Changing a minibinder against eukaryotic translation initiation factor 5A

The target was eukaryotic translation initiation factor 5A from Plasmodiophoridae.

Target sequence: MADESSENASKMTPIKAGSLKKGGYLQIKGHPCKIMSMSTSKTGKHGHAKMNIVGVDVLTSKKYEDMTPTSHTVMVPIVTKTEFQVIDIADGYVHIMDEDGTPIEDVKLPEDELGTQIQEAFEAGDKDVLVTVLQAPEGEDANQANWVRMIVSFKTVGQ

Starting sequence of the 90-residue minibinder: MSEAEERFLRRLYSGFLEELQELAKALAPFSGTREGRRAQREVNILKVYLNNVKKNPSAYPDNAPIIIYARHYPRLREALERLRELARRQ

The two are predicted to dock like this:
């Protein structure tokens, strides 16, 4: 089957807010967040249930809050972690290959100690360097959101 | 394809990967040069390809991995020998 695998693959899944669970994911104000806490309350005389949700952006670690009716449709981002072998590091970017064998050259080398360790392991050249890449969508609209990739860890593998 | 043929191909691909790992080790001292980095990148690409073939052989045409390896490995060996020769003159 020819796929629409490129940019048209679903990046988010609609769900009713009342079905969300702590530890799950929620797109909050365009940010892919892990849900850290939820509370439900009724407000006003007619008591429509609302959820106060606190989430942490999986890409930036920033905290976001939202309050939404339990019947409201919200978006759950597709968040993945995948290991890739590093094929090159150039100009502050890590080059990897997707499942189709297409190079991905726009993954930023972390600027902290993790990035230094990855660079040193790669330059040593005696083992394969595998990075774990977190991928999540940034944006509010499932059709307009963009995949963002971030390296979160690495390991070395000898042949 | 028979099970015997599959086992043969699996061993062959593992042998290719072992040769590529040795080539990668030999190239490591040259990673500070443009030609060494380019060769290392090409080795890494070929290693990723062969690992993918081993994970899902049915996704690839029967002799394609052998043809691809035979095309690229000798050229990468020649690149290593050129780098070694240049380093000996320093």
């Amino acid at each position: 089957m020819a796929d629409e695998s490129s940019e048209n693959a679903s990046k988010m899944t609609p769900i009713k807010a009342g079905s969300l669970k702590k530890g799950g994911y929620l797109q909050i104000k365009g940010h892919p967040c892990k849900i850290m806490s939820m509370s439900t309350s009724k407000t006003g005389k007619h008591g429509h249930a609302k959820m106060n949700i606190v989430g942490v952006d999986v890409l930036t670690s920033k905290k976001y809050e939202d309050m939404t009716p339990t019947s409201h449709t919200v978006m759950v981002p597709i968040v993945t972690k995948t290991e890739f072998q590093v094929i090159d590091i150039a100009d502050g970017y890590v080059h990897i290959m997707d499942e189709d064998g297409t190079p991905i050259e726009d993954v930023k080398l972390p600027e902290d100690e993790l990035g230094t360790q990855i660079q040193e392991a790669f330059e040593a050249g005696d083992k394969d360097v595998l990075v774990t890449v977190l991928q999540a969508p940034e944006g509010e609209d499932a059709n307009q959101a963009n995949w963002v990739r971030m390296i979160v860890s690495f390991k070395t593998v000898g042949q | 394809m028979s099970e015997a043929e599959e086992r043969f191909l699996r061993r062959l691909y593992s042998g290719f990967l072992e040769e590529l790992q040795e080539l990668a080790k030999a190239l490591a001292p040259f990673s500070g040069t443009r030609e060494g980095r380019r060769a290392q990148r090409e080795v890494n690409i070929l290693k990723v390809y062969l690992n993918n073939v081993k994970k899902n052989p049915s996704a690839y045409p029967d002799n394609a991995p052998i043809i691809i390896y035979a095309r690229h490995y000798p050229r990468l060996r020649e690149a290593l020998e050129r780098l070694r020769e240049l380093a000996r003159r320093q």

All structures and binding effects described here were computed, not measured.

Round 1 made A24H in the binder's first helix and R41N in its second, and computed binding went down sharply. No reliable complex could be modelled. The binder's Ala24 had only grazed the target's Gly125, but Arg41 had formed salt bridges with the target's Asp88 and Glu105 and a hydrogen bond with its His95. Asparagine is shorter and uncharged, so R41N was the likelier cause. The starting design was retained.

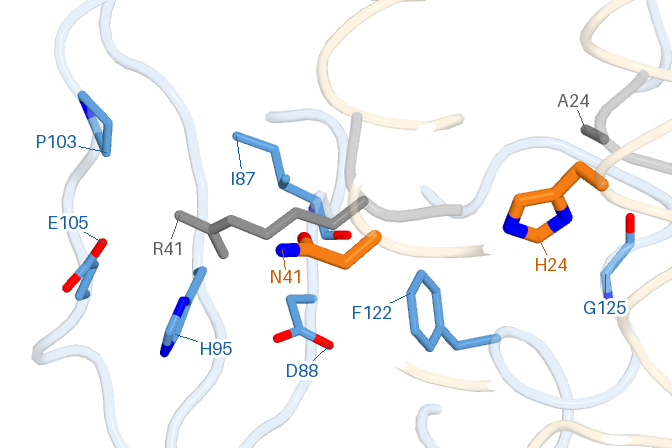
R41N and A24H near the target's Asp88, His95, Glu105 and Gly125, with old side chains gray, new ones orange and target residues blue. The close-ups each come from a single predicted structure, whose polar contacts are dashed; only those that persist from model to model count as bonds in the text.

Round 2 paired N52Y with V53A in the second helix, and the pair was expected to enhance affinity. Asn52 had made no lasting contact, whereas Tyr52 hydrogen-bonded to the backbone of the target's Met97 and lay against its Asp98 and Glu99. Position 53 stayed out of the interface, so the tyrosine's reach probably explained the gain, even though the binder's Gln21 lost a hydrogen bond to the backbone of the target's Asp126. Both changes were carried forward.

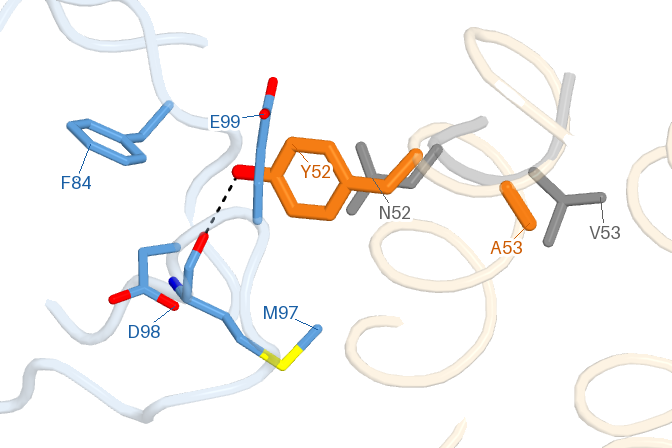
N52Y and V53A, shown with the target's Met97, Asp98 and Glu99.

In round 3, N44L and Y52F, both in the second helix, sent computed binding far down, and both were discarded. The variant had no dependable placement on the target. Asn44 and Tyr52 had hydrogen-bonded to the target's backbone at Ile87 and Met97, respectively. Leucine and phenylalanine roughly preserve their sizes but lack the polar groups, which suggested that shape alone was insufficient at one or both sites.

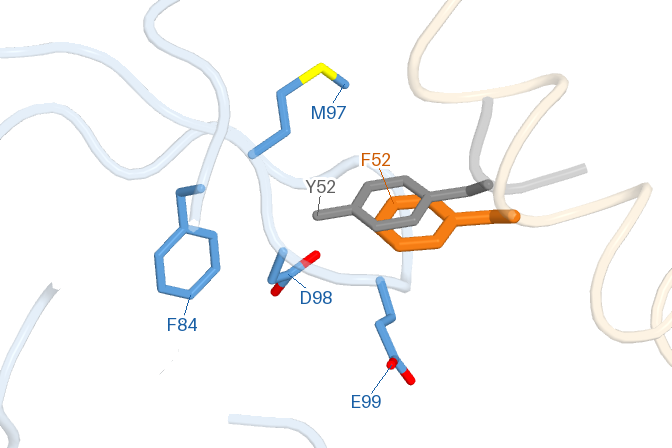
Y52F beside the target's Phe84, Met97, Asp98 and Glu99.

Round 4 tried K47R and N51D in the same helix. They were expected to reduce affinity greatly and were not kept. Lys47 had formed a salt bridge with the target's Asp128, while Asn51 had brushed its Gln85. Arginine preserves the charge but changes its geometry, and an aspartate one turn away might have competed for that charge or repelled Asp128. Without a trustworthy model of the complex, neither idea could be checked.

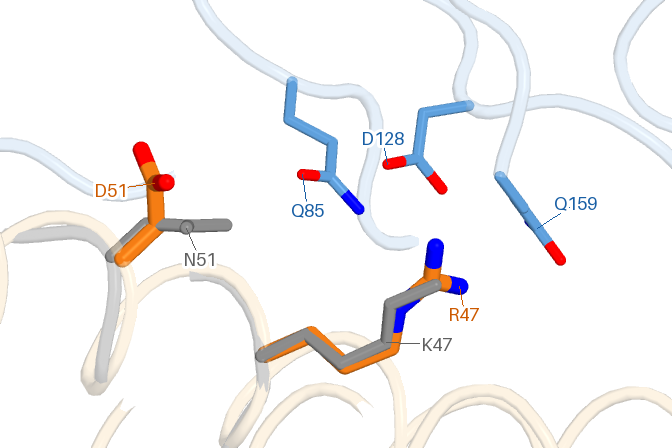
K47R and N51D laid onto the earlier design's pose, with the target's Gln85, Asp128 and Gln159.

Round 5 combined K25R in the first helix with R41Q in the second. Computed binding fell steeply, no convincing bound structure emerged, and the pair was dropped. Lys25 had scarcely reached the target's Gln159, whereas Arg41 had rested on its Ile87 and paired with its Asp88. Glutamine is longer than the asparagine of round 1 but equally neutral, again pointing to a need for positive charge at position 41.

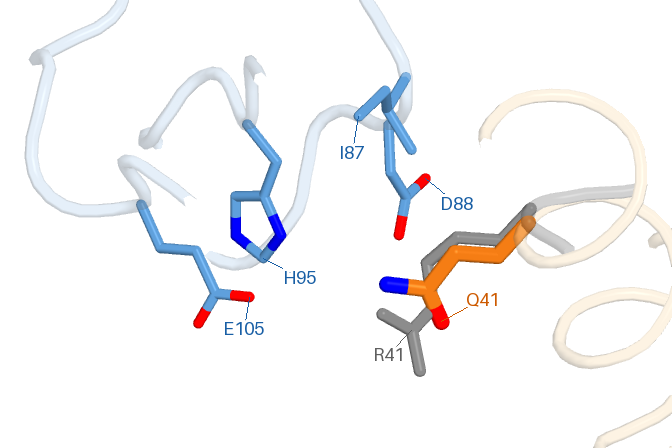
R41Q among the target's Ile87, Asp88, His95 and Glu105.

The changes in round 6, I45V and V48Y in the second helix, were expected to reduce affinity severely and were set aside. Ile45 had sat against the target's Ile87 and Met97, and Val48 against its Gln85 and Met97, forming a largely hydrophobic patch. The variant could not be placed reliably. Trimming one side chain may have left a gap, or enlarging the other may have pushed the surfaces apart.

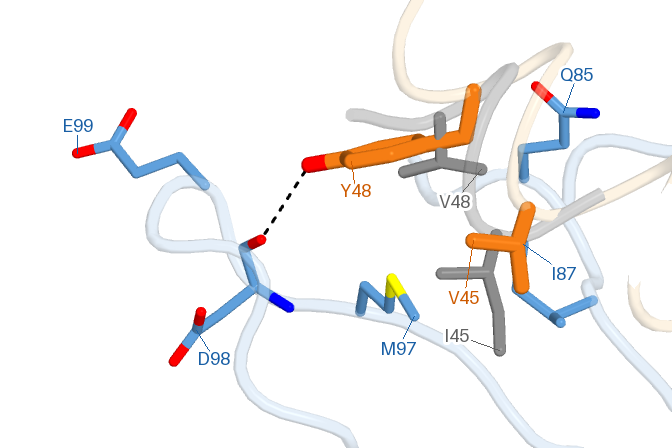
V48Y and I45V facing the target's Gln85, Ile87 and Met97.

Round 7 introduced Q21S in the first helix and R41N, N44M and K47I in the second. Computed binding went down a long way, leaving no credible complex, and none was kept. Gln21 had leaned on the target's Gln159, while the other three residues had supplied salt bridges to its Asp88 and Asp128 and a hydrogen bond to its Ile87 backbone. Removing so much polar pairing from an acidic surface probably accounted for the loss.

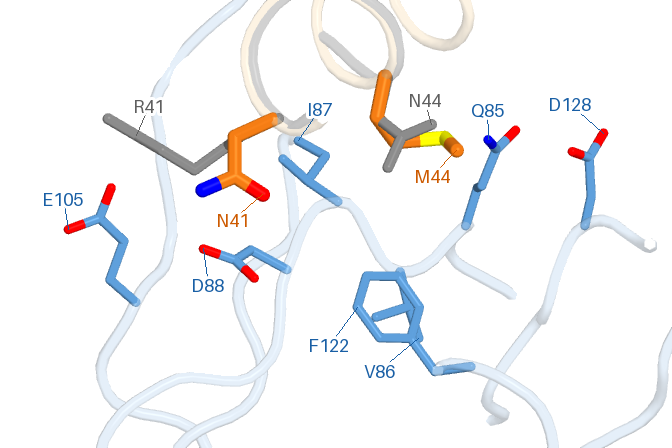
R41N and N44M laid onto the earlier design's pose, with the target's Ile87, Asp88, Glu105 and Phe122.

Round 8 made N44R in the second helix and Y60F in a loop, and computed binding went up. Arg44 preserved the packing and backbone hydrogen bond at the target's Ile87 and also reached its Phe122. Phe60, lacking a hydroxyl, gave up a hydrogen bond to the backbone of the target's Glu99. The added contact with Phe122 plausibly outweighed that loss, and this became the best design so far.

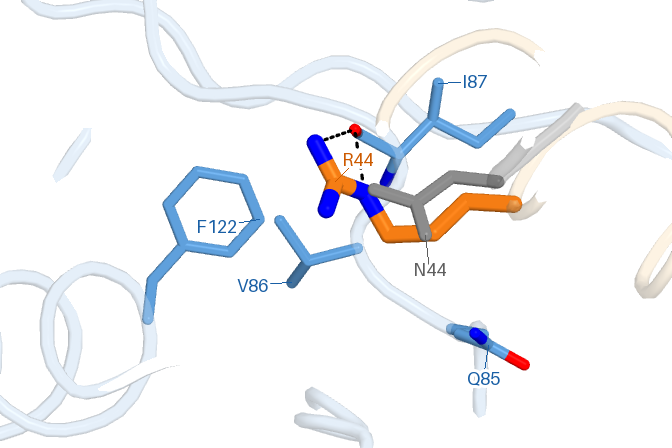
N44R beside the target's Gln85, Val86, Ile87 and Phe122.

V43A and R44N, made in the second helix in round 9, were expected to reduce affinity and were not adopted. Position 43 had no persistent contact in either form. Asn44 still held the target's Ile87 but no longer reached Phe122, consistent with that contact being useful. Elsewhere, the binder's Arg41 gained a hydrogen bond to the target's His95, and Gln21 lost one to the target's Gln159 backbone. An effect of V43A on the binder's own packing also remained possible.

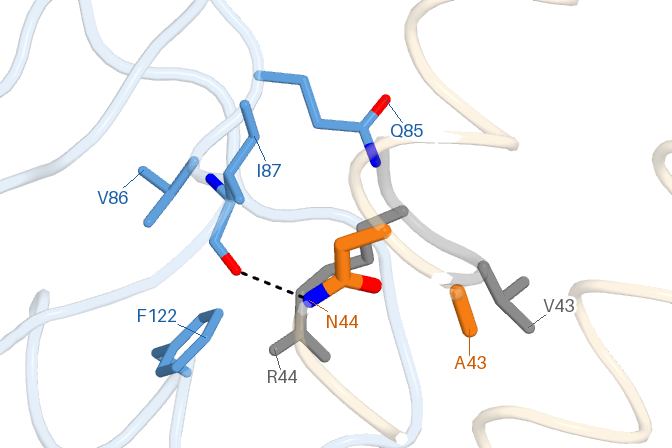
R44N and V43A, shown with the target's Ile87 and Phe122.

Round 10 placed L27Y in the first helix and Q40R in the second. Computed binding went down, so the round 8 design stood. Neither original residue had engaged the target steadily, nor did Tyr27, and Arg40 merely skimmed the target's Gly125. The contacts did not explain the decline.

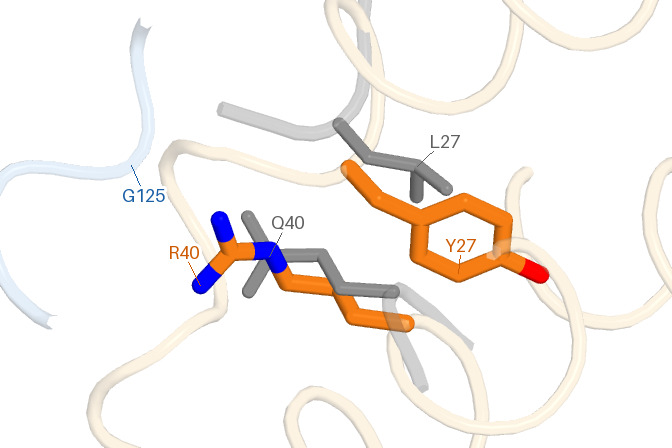
Q40R and L27Y, shown with the target's Gly125.

For round 11, with K25L in the first helix and V48I in the second, the prediction was reduced affinity, and neither change was kept. Leu25 lost the lysine's contact with the target's Gln159. Ile48 lay against the target's Ile87 and Met97, where valine had met Gln85 and Met97, and the binder settled in a different position. Even one extra carbon may have been awkward here, although K25L could also have driven the shift.

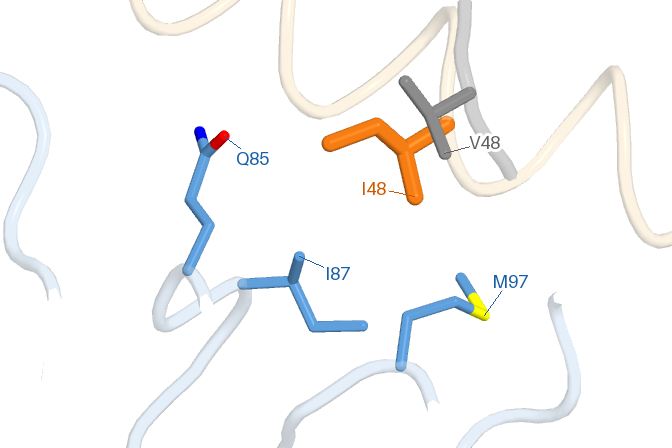
V48I with the target's Gln85, Ile87 and Met97, the old binder laid onto the new pose.

Round 12 combined three reversions, R44N, Y52N and F60Y, with P74A in the third helix. Computed binding dropped heavily, and the variant, whose placement was uncertain, was discarded. It lacked the side chains that had reached the target's Phe122 and its Met97 to Glu99 stretch. Yet the starting design had formed a modelled complex without them, so changes away from the interface, such as losing Pro74, may have contributed.

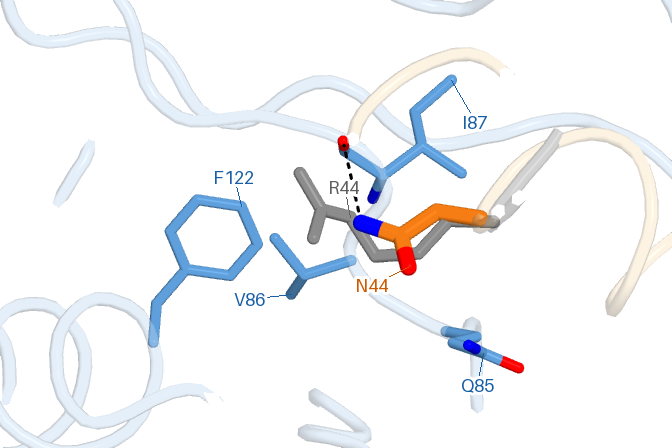
R44N near the target's Gln85, Val86, Ile87 and Phe122.

Round 13 brought together Q40R, R44N and N51H in the second helix and I67V in the third. The set was expected to enhance affinity and became the best design so far. Asn44 held the target's Ile87 and let go of Phe122, but Arg40 now lay against Phe122 and hydrogen-bonded to its backbone. His51 lightly touched the target's Gln85 and Asp128, and Val67 made no lasting contact.

The binder's Arg37 also gained a salt bridge to the target's Asp88 and a hydrogen bond to its Ile89 backbone, while Ala28 settled against the target's Gly125. Q40R and R44N had each appeared in a poorer variant, so they may have worked as a pair, with the shorter residue at 44 making room for Arg40 at Phe122. No variant isolated that pairing.

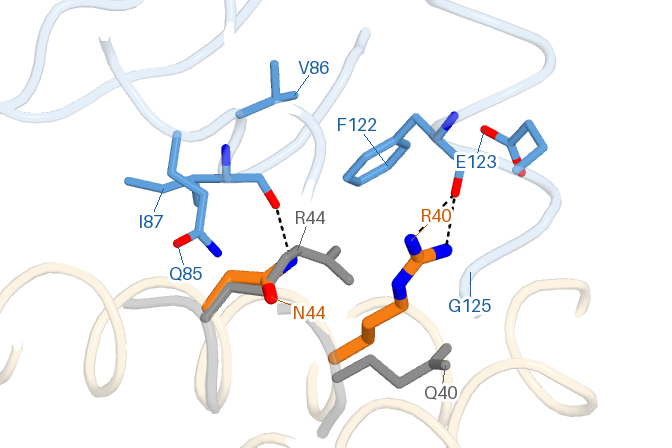
R44N and Q40R beside the target's Ile87, Phe122, Glu123 and Gly125.

In round 14, Q21R and A24E in the first helix brought computed binding down and were not retained. Position 21 made only glancing contacts before and after. Glu24, however, put a negative charge near the target's Asp128, and the binder's Ala28 lost its contact with the target's Gly125. Repulsion was a likely cause, and new packing of the binder's Arg41 against the target's Asp88 apparently did not compensate.

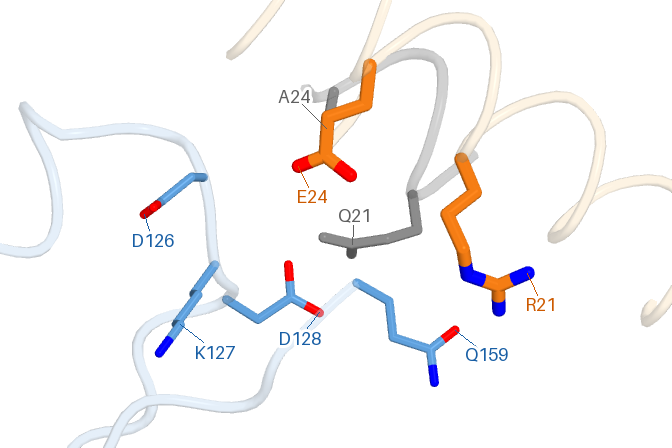
Q21R and A24E near the target's Asp126, Lys127, Asp128 and Gln159.

Round 15 made A24S in the first helix and R41S, Y52H and K55R in the second. A large reduction in affinity was expected, and the set was rejected. Ser24, like alanine, just brushed the target's Gly125. Ser41 lost the arginine's bonds to the target's Asp88, Glu105 and His95, and His52 lost the tyrosine's hydrogen bond to its Met97 backbone and most of the nearby packing.

Arg55 did not preserve the salt bridge from Lys55 to the target's Glu99, despite having the same charge, and the binder's Arg37 lost one to the target's Glu123. The damage was probably spread along the helix.

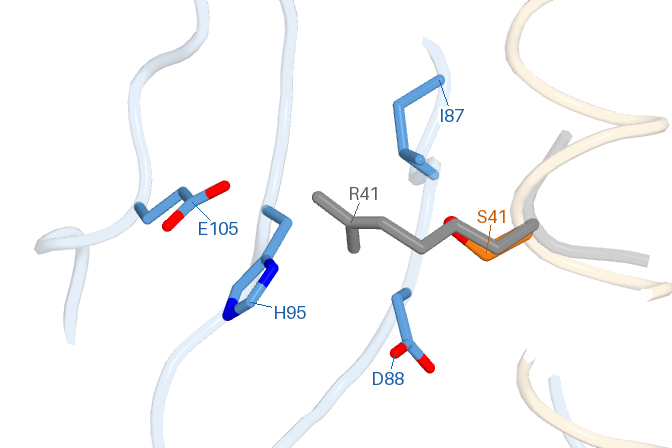
R41S among the target's Ile87, Asp88, His95 and Glu105.

Round 16 tested K25L in the first helix with R37E, N44H and K47L in the second. Computed binding plunged, no reliable complex was found, and the round 13 design stood. Lys25 had been peripheral, but Arg37 had paired with the target's Asp88 and Glu123, which would be expected to repel a glutamate. Leu47 could not form a salt bridge with the target's Asp128, and His44 may have suited its Ile87 backbone poorly. Their separate effects could not be told apart.

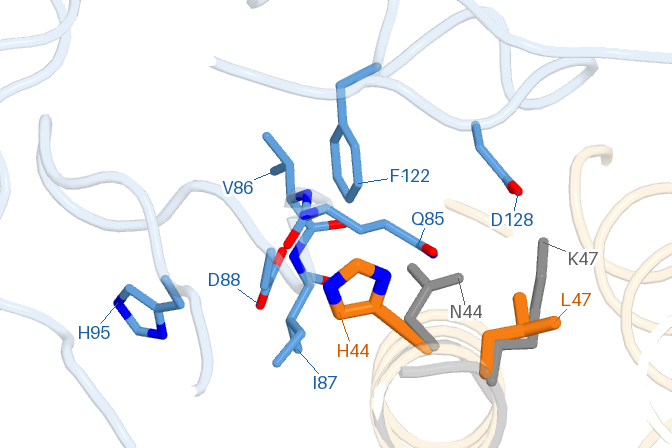
N44H and K47L laid onto the earlier design's pose, with the target's Ile87, Phe122 and Asp128.

Round 17 joined L9M, A24E and A28R in the first helix to V48L in the second. Together they were expected to reduce affinity strongly, and none was carried forward. The bound arrangement was uncertain. Leu9 had lain outside the interface, but Ala28 had sat against the target's Gly125, where arginine may not have fitted. Glu24 may have repeated the repulsion of round 14, and Leu48 may have crowded the target's Gln85 and Met97.

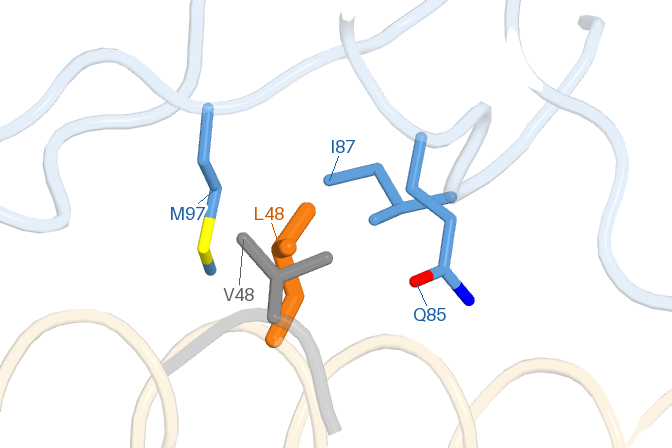
V48L facing the target's Gln85, Ile87 and Met97.

The best design overall came from round 13, with computed binding far above that of the start. It carried Q40R, N51H, N52Y, V53A, Y60F and I67V, and its interface was predicted with confidence.

Final sequence: MSEAEERFLRRLYSGFLEELQELAKALAPFSGTREGRRARREVNILKVYLHYAKKNPSAFPDNAPIVIYARHYPRLREALERLRELARRQ

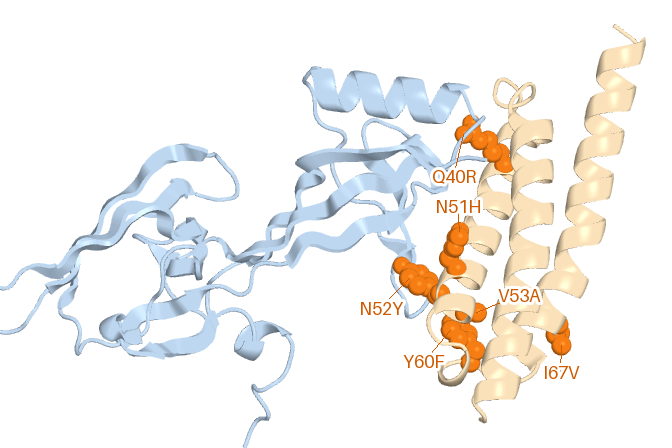
The whole final complex, with the target pale blue, the binder pale orange and side chains that differ from the start as orange spheres.

Against this target, the predictions favored an interface carried by the binder's second helix, with positive charges around a compact hydrophobic center. The binder's Arg37 and Arg41 together met the target's Asp88, Glu105 and Glu123, while Lys47 and Lys55 paired with its Asp128 and Glu99. Between them, the binder's Ile45 and Val48 covered the target's Gln85, Ile87 and Met97. The predictions also favored side chains that both packed and hydrogen-bonded to the target's backbone: the binder's Arg40 at Phe122, Asn44 at Ile87 and Tyr52 at Met97. In the first helix, the small Ala28 suited the close approach to the target's Gly125.

The predictions disfavored neutral replacements for the binder's Arg41, acidic residues at 24, 37 or 51, larger side chains at 28 or 48, and the loss of hydrogen-bonding groups at 44 or 52. Because every round made several changes at once, each of these preferences remained an inference from combinations.